# Designing a nanobody against a Tannerella protein

The target is a muconolactone isomerase domain-containing protein from Tannerella.

Target sequence: MTEYYLLECMIPDELPDKQFVESTKALLSFSRLMKCPCRQVQGENYWLVELPADQYAFCEAINAFEAFCPLYQIAHSLQYYPVETCPIRVK

Starting nanobody, numbered sequentially along its chain: QVQLAETGGGLVQPGGARTLSCAASESSFRIILMGWYRQAPGKPRELVAEIVNNRAADYGDSLKGRFTISRDNAANTVNLQMNNLAPEDTALYYCNAFIWRGGTVGEYWGQGTQVTVSS

Predicted structure:
Amino acid sequence: MTEYYLLECMIPDELPDKQFVESTKALLSFSRLMKCPCRQVQGENYWLVELPADQYAFCEAINAFEAFCPLYQIAHSLQYYPVETCPIRVK
Amino acid sequence: QVQLAETGGGLVQPGGARTLSCAASESSFRIILMGWYRQAPGKPRELVAEIVNNRAADYGDSLKGRFTISRDNAANTVNLQMNNLAPEDTALYYCNAFIWRGGTVGEYWGQGTQVTVSS
């Protein structure tokens, strides 16, 4: 069974505009640095970040995002998806 | 390749107004965040304004109120309205964008447009 994980990131709507912009830019920049592609989904404040399938790369990525997200008030949750329903790779 | 083109620069009198525009060269991608930075000679580049969709905008210190950023998604452009300009606003103004294309997000910069406020 082929599986992978997405990190759901949410930037709270109640943040002041300055913080909302800063957190959005930080997430985009960090996603690029970590080479973990991201896609904006339902609502303007929700993001799905593709995590590596390789065991060691996965652990490195998740640890990095767990340290990163609180710095910018980004809520995060690890999500599991079967390959055929992946929101990033559909369409 | 994505290219950003700035327009609207030039000479303006103190107290005057100017609108800068930035357009992306292609429409086959999604623009996530766009904004303006400026650099005066001998100074570091600094944030002027940036906007996420039409949801949230951020401004450099003391620029909110004088400067207003807005986005026209249909025209794929971002505009910077600058009011009550002073000589300290003289700088090269750069457009910046984060653009989703081909499954990834990239950062792009324009070549810059000069705004000069002469006394």
């Amino acid at each position: 069974m082929t599986e992978y994980y997405l990190l759901e990131c949410m930037i709270p709507d109640e943040l002041p505009d300055k913080q909302f912009v800063e957190s959005t830019k930080a997430l985009l920049s960090f996603s690029r640095l970590m080479k973990c592609p991201c896609r904006q989904v339902q609502g303007e404040n929700y993001w799905l970040v593709e995590l590596p399938a390789d065991q060691y790369a996965f652990c490195e990525a998740i640890n990095a995002f767990e340290a990163f997200c609180p710095l910018y008030q980004i809520a995060h949750s690890l999500q599991y998806y079967p390959v055929e329903t992946c929101p990033i790779r559909v369409k | 390749q994505v290219q950003l083109a700035e327009t609207g620069g030039g000479l303006v009198q103190p107290g005057g107004a100017r609108t800068l525009s930035c357009a992306a060269s292609e429409s086959s991608f999604r623009i996530i965040l766009m904004g303006w930075y400026r650099q005066a000679p001998g100074k570091p580049r600094e944030l002027v304004a940036e906007i996420v969709n039409n949801r949230a905008a951020d401004y450099g210190d003391s620029l909110k109120g004088r400067f207003t950023i807005s986005r026209d998604n249909a025209a794929n452009t971002v505009n910077l309205q600058m009011n009550n300009l002073a000589p300290e606003d003289t700088a090269l103004y750069y457009c910046n964008a984060f653009i989703w294309r081909g499954g990834t997000v990239g950062e792009y910069w324009g070549q810059g447009t000069q705004v000069t406020v002469s006394s």

Every structure here is modeled and every binding outcome is a prediction drawn from it, with nothing measured.

## 1. Asn53Arg and Val105Met

Do Asn53Arg in CDR2 and Val105Met in CDR3 improve the starting nanobody?

Predicted affinity falls, so the start remains the incumbent, the best design so far. Neither sequence can be placed reliably on the target, leaving no contacts to explain the difference.

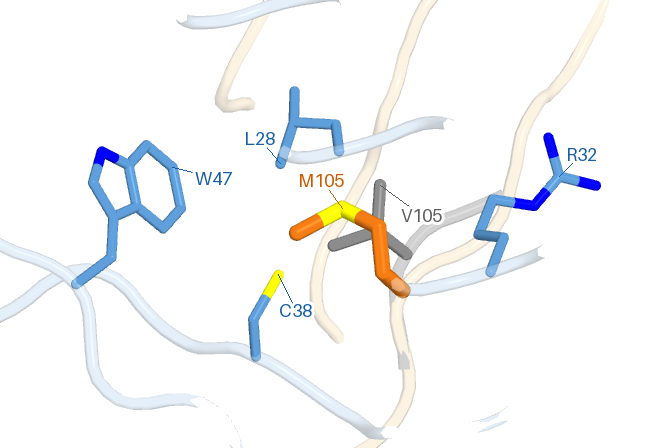
Val105Met is shown with the old side chain in gray, the new in orange, and target Leu28, Arg32, Cys38 and Trp47 in blue. In every panel, a dashed line is a polar contact in that particular model; a bond that most other predictions lack is treated as absent in the text.

## 2. Leu33Ile and Arg55Gly

What follows from Leu33Ile in CDR1 and Arg55Gly in CDR2?

Predicted affinity rises, and both mutations are kept. A credible binding mode emerges, with binder Ile33 against Thr24, Lys25 and Leu28 on a target helix, while Gly55 makes no lasting contact. Isoleucine's branch near the backbone may fit the helix better, or removing arginine may relieve an obstruction.

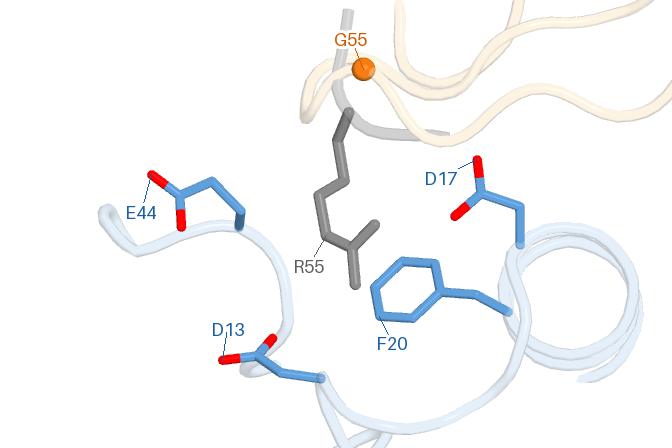
Arg55Gly is shown with target Asp13, Asp17, Phe20 and Glu44.

## 3. Phe98Trp and Thr104Leu

How does a candidate with Phe98Trp and Thr104Leu, both in CDR3, compare?

It outperforms in silico and becomes the incumbent. Trp98 lies against target Lys25 and Leu28 as phenylalanine did, perhaps covering more nonpolar surface. Leu104 grazes target Ser31, Arg32 and the Lys35 to Pro37 loop, where threonine had no stable contact.

Binder Val52 also reaches target Phe20, and Gly103 forms a backbone hydrogen bond with target Cys38, although Asp58 now sits near the target's like-charged Glu22. Neither mutation can be credited alone.

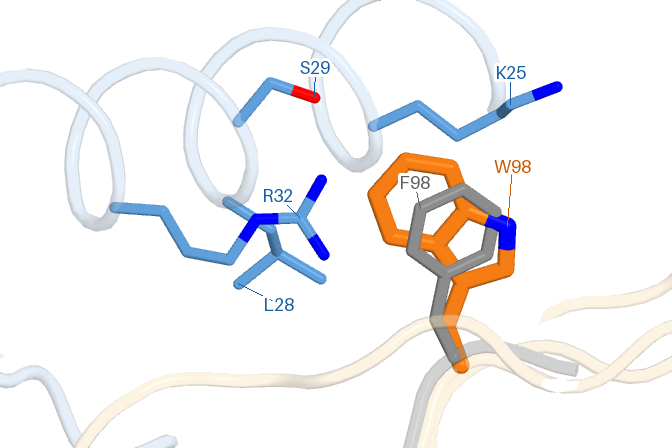
Phe98Trp appears with target Lys25, Leu28, Ser29 and Arg32.

## 4. Ile33Leu, Asn53His and Gly106Leu

What happens with one mutation in each CDR: Ile33Leu, Asn53His and Gly106Leu?

Predicted affinity falls sharply, and the incumbent stays. In the incumbent, Ile33 meets target Thr24 and Lys25, Asn53 hydrogen-bonds to target Gln40, and Gly106 brushes target Arg32. The candidate has no dependable binding mode, so the damage cannot be traced to one site.

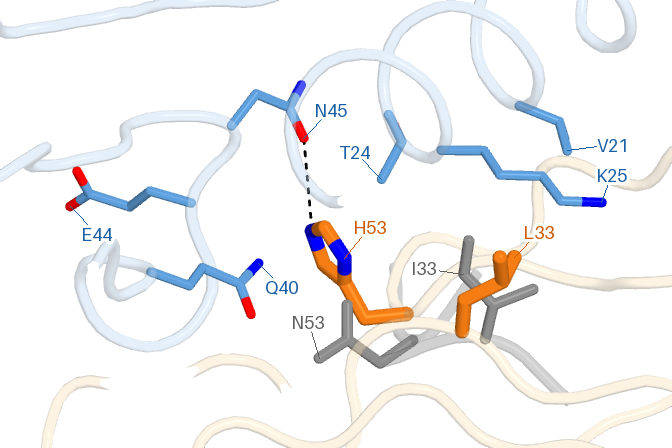
Asn53His and Ile33Leu appear with target Thr24, Lys25, Gln40 and Glu44.

## 5. Arg30Gly, Trp98His and Trp100Tyr

How does Arg30Gly in CDR1 fare alongside Trp98His and Trp100Tyr in CDR3?

The candidate is inferior by the score and is dropped. Gly30 loses arginine's hydrogen bond to target Gln40, and His98 only skims target Lys25 and Leu28, probably being too small to cover them. Tyr100 gives up tryptophan's packing against target Arg39 and its hydrogen bond to the target's Cys38 backbone. Binder Val52 and Gly103 also lose their holds on target Phe20 and Cys38.

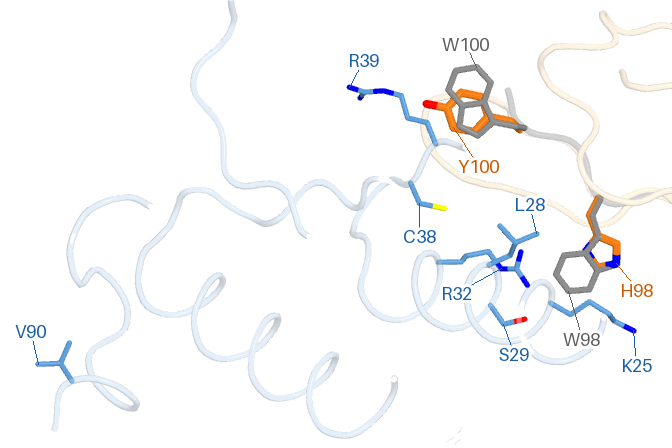
Trp98His and Trp100Tyr are drawn with target Lys25, Leu28, Cys38 and Arg39.

## 6. Asp58Asn and Gly102Asp

What is the effect of Asp58Asn in CDR2 with Gly102Asp in CDR3?

Predicted affinity is essentially unchanged, and neither is kept. Asn58 still rests on target Lys18 and Val21, but loses both the salt bridge to Lys18 and the repulsion from target Glu22, which may cancel. Binder position 102 has no steady partner either way.

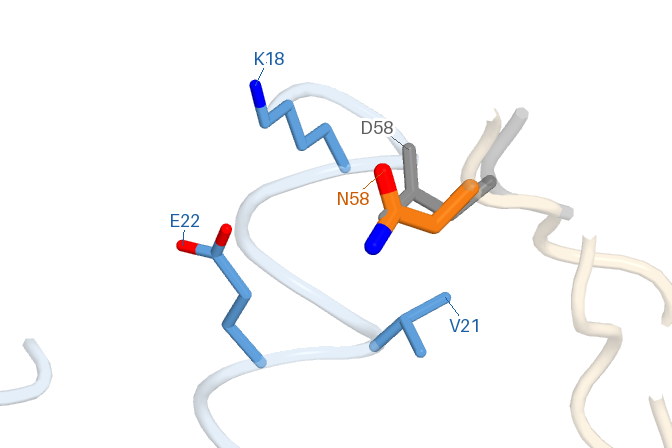
Asp58Asn is drawn with target Lys18, Val21 and Glu22.

## 7. Ile33Leu and Asp58Gln

Does pairing Ile33Leu in CDR1 with Asp58Gln in CDR2 help?

The pair is expected to reduce affinity and is discarded. Gln58 touches target Lys18 and Val21 without aspartate's salt bridge, while Leu33 keeps target Lys25 but loses Thr24. Binder Val52 and Trp98 lose packing too. Since neutral Asn58 was tolerated, side-chain shape seems a likelier cause than charge.

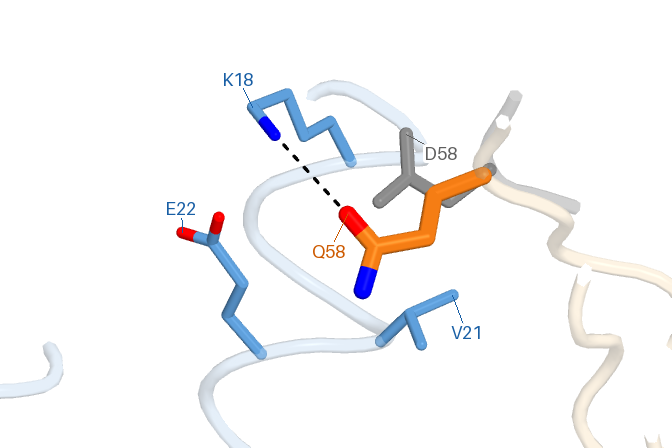
Asp58Gln is shown with target Lys18, Val21 and Glu22.

## 8. Asp58Glu and Gly103Arg

What do Asp58Glu in CDR2 and Gly103Arg in CDR3 do together?

Predicted affinity decreases greatly, so the incumbent stands. Glu58 loses the salt bridge to target Lys18 yet stays near target Glu22. Arg103 gains packing against target Pro37 and a salt bridge to target Glu50, but forfeits glycine's backbone bond to target Cys38. Binder Trp100 and Val105 also lose hydrogen bonds, suggesting that a new salt bridge cannot compensate for an unseated loop.

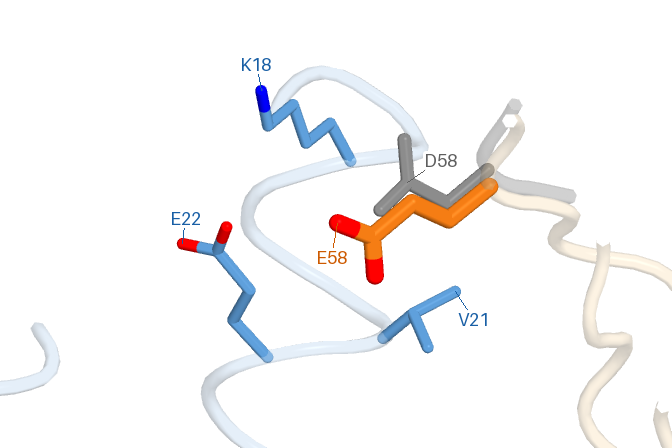
Asp58Glu appears with target Lys18, Val21 and Glu22.

## 9. Glu50Arg and Asp58Glu

How does the binder respond to Glu50Arg and Asp58Glu, both in CDR2?

It underperforms badly in silico, and both are rejected. No reliable complex is modeled. In the incumbent, binder Glu50 and Asp58 form salt bridges with target Lys25 and Lys18, respectively. Arginine facing Lys25 would plausibly be repelled, though Glu58 also featured in the previous large loss.

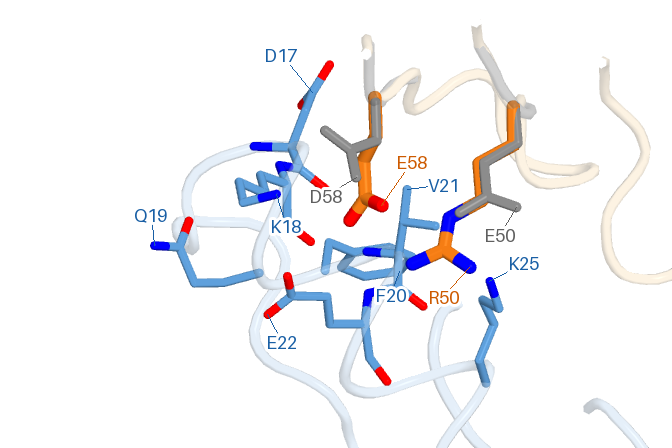
Glu50Arg and Asp58Glu are overlaid on the incumbent's pose, with target Lys18, Val21, Glu22 and Lys25.

## 10. Asp58Trp and Gly102Ala

What comes of Asp58Trp in CDR2 with Gly102Ala in CDR3?

The candidate is far inferior by the score and is set aside. Trp58 contacts target Lys18 and Val21 but cannot form the salt bridge, and Ala102, like glycine, finds no steady partner. Binder Trp100 gains packing against target Cys38, while Val105 loses its backbone bond to target Arg32. Bulk at 58 may be unwelcome, but the contacts do not explain so large a drop.

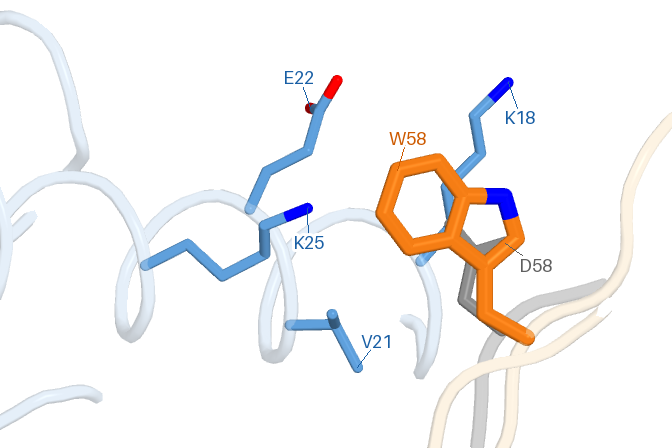
Asp58Trp is drawn with target Lys18, Val21, Glu22 and Lys25.

## 11. Trp100Leu and Gly106Asp

Do Trp100Leu and Gly106Asp, both in CDR3, help?

Together they are expected to enhance affinity, and both carry forward. Leu100 packs against target Cys38, replacing tryptophan's hydrogen bond there and its contact with target Arg39. Asp106, like glycine, only brushes target Arg32, though their opposite charges may attract.

Binder Ile33 gains target Leu28, and Val105 trades its hydrogen bond to target Arg32 for packing. The smaller leucine may let the loop settle, but its effect is not isolated.

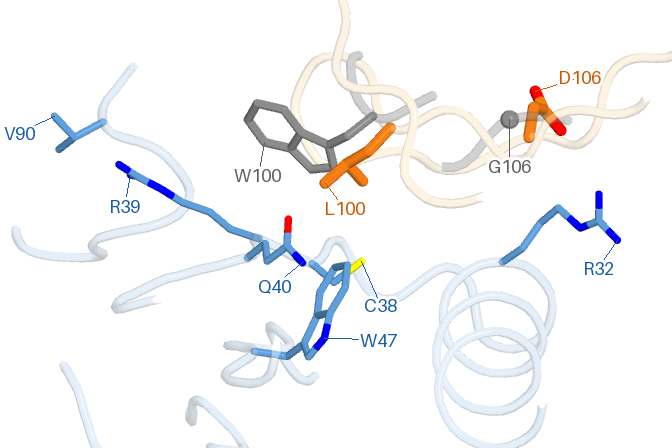
Trp100Leu and Gly106Asp appear with target Arg32, Cys38, Arg39 and Trp47.

## 12. Ser28Asn, Asn54Gly and Asp58Asn

What results from Ser28Asn in CDR1 with Asn54Gly and Asp58Asn in CDR2?

Predicted affinity increases, making this the incumbent. The mutated sites hardly explain why. Binder position 28 still has no steady contact, Gly54 gives up packing against target Phe20 and Glu44, and Asn58 stays on target Lys18 and Val21 without the salt bridge.

The benefit may lie in CDR3, where Leu104 now packs against target Lys35 and Pro37 and Val105 regains its backbone bond to target Arg32. Against that, binder Ile33 loses target Thr24 and Leu28, and binder Glu107 loses a salt bridge to Arg32.

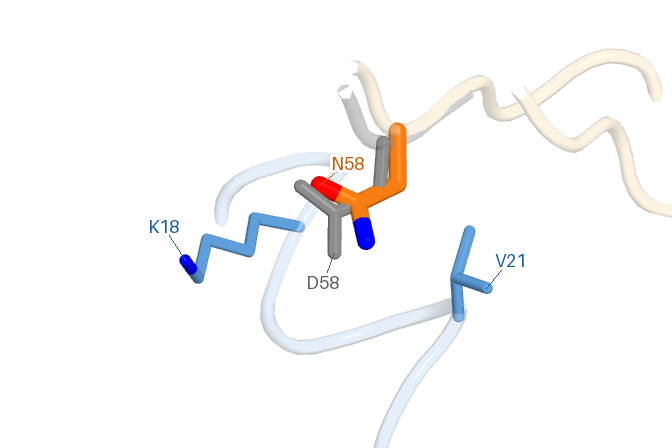
Asp58Asn is shown with target Lys18 and Val21.

## 13. Ile32Met and Val105Trp

How do Ile32Met in CDR1 and Val105Trp in CDR3 fare?

Predicted affinity falls steeply, and neither is retained. Met32 keeps target Leu28 and Trp47 and adds Gln40. Trp105 keeps target Leu28, reaches Trp47 and hydrogen-bonds to the Cys38 backbone, but abandons valine's packing and backbone bond with target Arg32. That loss, or crowding, may outweigh the added contacts.

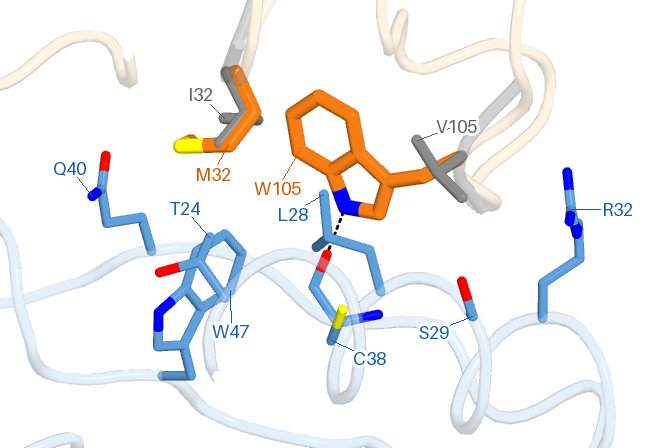
Ile32Met and Val105Trp are drawn with target Leu28, Arg32, Cys38, Gln40 and Trp47.

## 14. Ile32Lys, Gly103Asp and Asp106Glu

What if Ile32Lys in CDR1 joins Gly103Asp and Asp106Glu in CDR3?

The candidate underperforms in silico and is dropped. Lys32 keeps target Trp47 and hydrogen-bonds to Gln40 but leaves Leu28. Asp103 preserves the backbone bond to target Cys38 while approaching the target's negative Glu50. Glu106 loses the salt bridge that the incumbent's Asp106 makes with target Arg32. Any of the three could contribute.

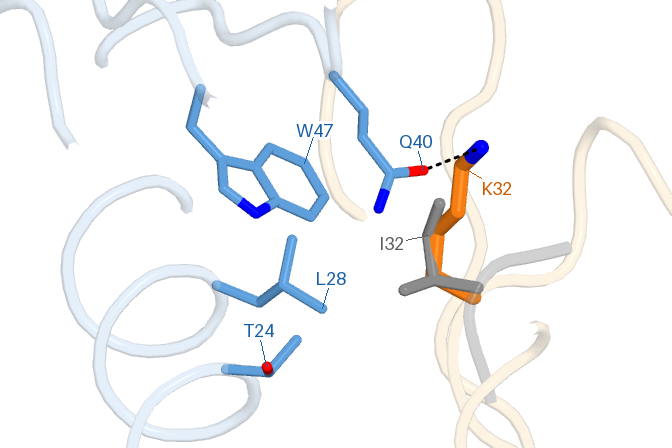
Ile32Lys appears with target Thr24, Leu28, Gln40 and Trp47.

## 15. Gly102Arg and Leu104Ser

Does CDR3 benefit from Gly102Arg and Leu104Ser?

Predicted affinity decreases, leaving the incumbent in place. Neither new residue holds a contact, whereas Gly102 grazed target Pro37 and Leu104 lay against target Lys35 and Pro37. Serine is probably too small and polar for that surface. Binder Ala57 and Val105 also lose backbone bonds to target Asp17 and Arg32.

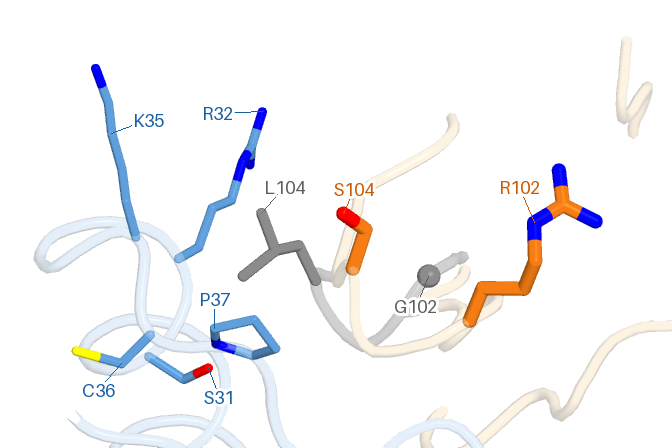
Leu104Ser and Gly102Arg are shown with target Arg32, Lys35 and Pro37.

## 16. Ala56Val and Asn58Asp

Where do Ala56Val and Asn58Asp, both in CDR2, leave the design?

The candidate is about level by the score, so the incumbent remains. Val56 covers target Asp17 and Phe20 as alanine did. Asp58 restores the salt bridge to target Lys18, perhaps offset by the loss of binder Ala57's backbone bond to target Asp17.

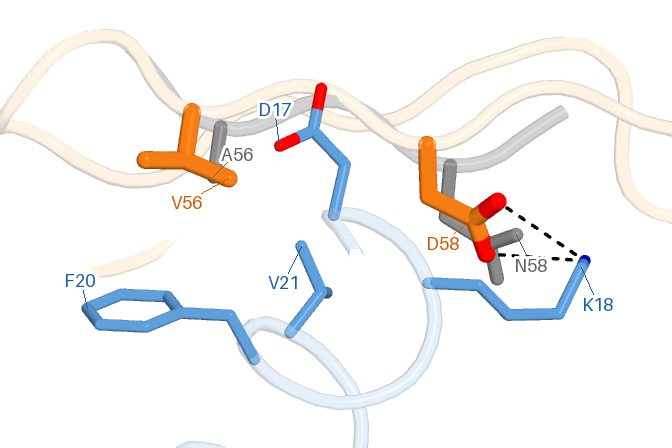
Ala56Val and Asn58Asp appear with target Asp17, Lys18, Phe20 and Val21.

## 17. Ile33Leu, Gly54Tyr and Leu100Tyr

What is the effect of Ile33Leu, Gly54Tyr and Leu100Tyr, one in each CDR?

They are expected to reduce affinity greatly and are not kept. Leu33 retains target Lys25, and Tyr54 merely grazes target Gly43 instead of Glu44. Tyr100 lies on target Cys38 and Arg39, away from the Leu28 and Trp47 patch that leucine covers in the incumbent. Binder Ala57 and Gly103 lose their backbone bonds and Leu104 leaves target Lys35, suggesting that the rings displace the loops.

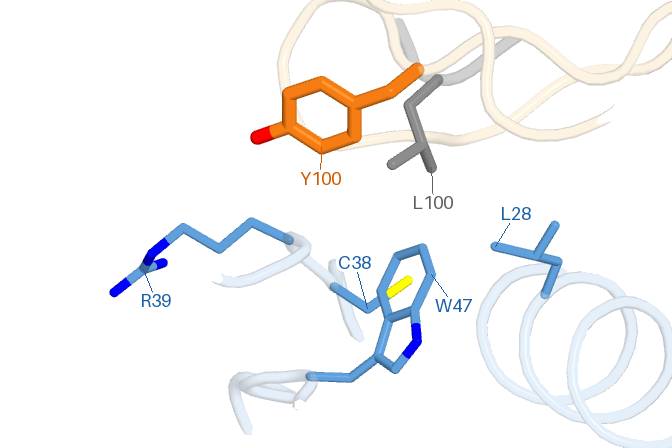
Leu100Tyr is drawn with target Leu28, Cys38, Arg39 and Trp47.

## The final design and what the predictions favor

Candidate 12 is the best overall, with predicted affinity far above the start. It carries Ser28Asn, Leu33Ile, Asn54Gly, Arg55Gly, Asp58Asn, Phe98Trp, Trp100Leu, Thr104Leu and Gly106Asp.

Final sequence: QVQLAETGGGLVQPGGARTLSCAASESNFRIIIMGWYRQAPGKPRELVAEIVNGGAANYGDSLKGRFTISRDNAANTVNLQMNNLAPEDTALYYCNAWILRGGLVDEYWGQGTQVTVSS

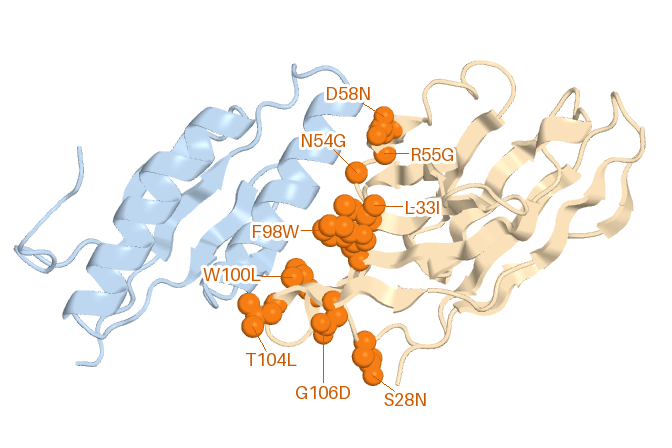
The final complex shows the target in pale blue, the binder in pale orange, and side chains that differ from the start as orange spheres.

Because mutations always came in groups, preferences at single positions are inferences. The predictions favor aliphatic side chains around target Leu28 and Trp47, supplied by binder Ile32, Leu100 and Val105. Beside them, Ile33 and the broad ring of Trp98 cover target Lys25, and nonpolar Leu104 covers target Lys35 and Pro37. Binder Val52 and Ala56 extend the packing to target Phe20.

They also favor acids facing the target's basic residues: binder Glu50 with Lys25, framework Asp61 with Lys18, and binder Asp106 with Arg32. Position 58 suits a short asparagine or aspartate. Binder Asn53 hydrogen-bonds to target Gln40, while the backbones of Ala57, Gly103 and Val105 bond to target Asp17, Cys38 and Arg32, respectively.

In the binder, the predictions disfavor leucine at 33, arginine at 50, longer side chains at 32, 58 or 105, tyrosine at 100, charge at 103, and smaller polar residues at 98 or 104. Extra bulk appears especially costly when it comes at the expense of those backbone hydrogen bonds.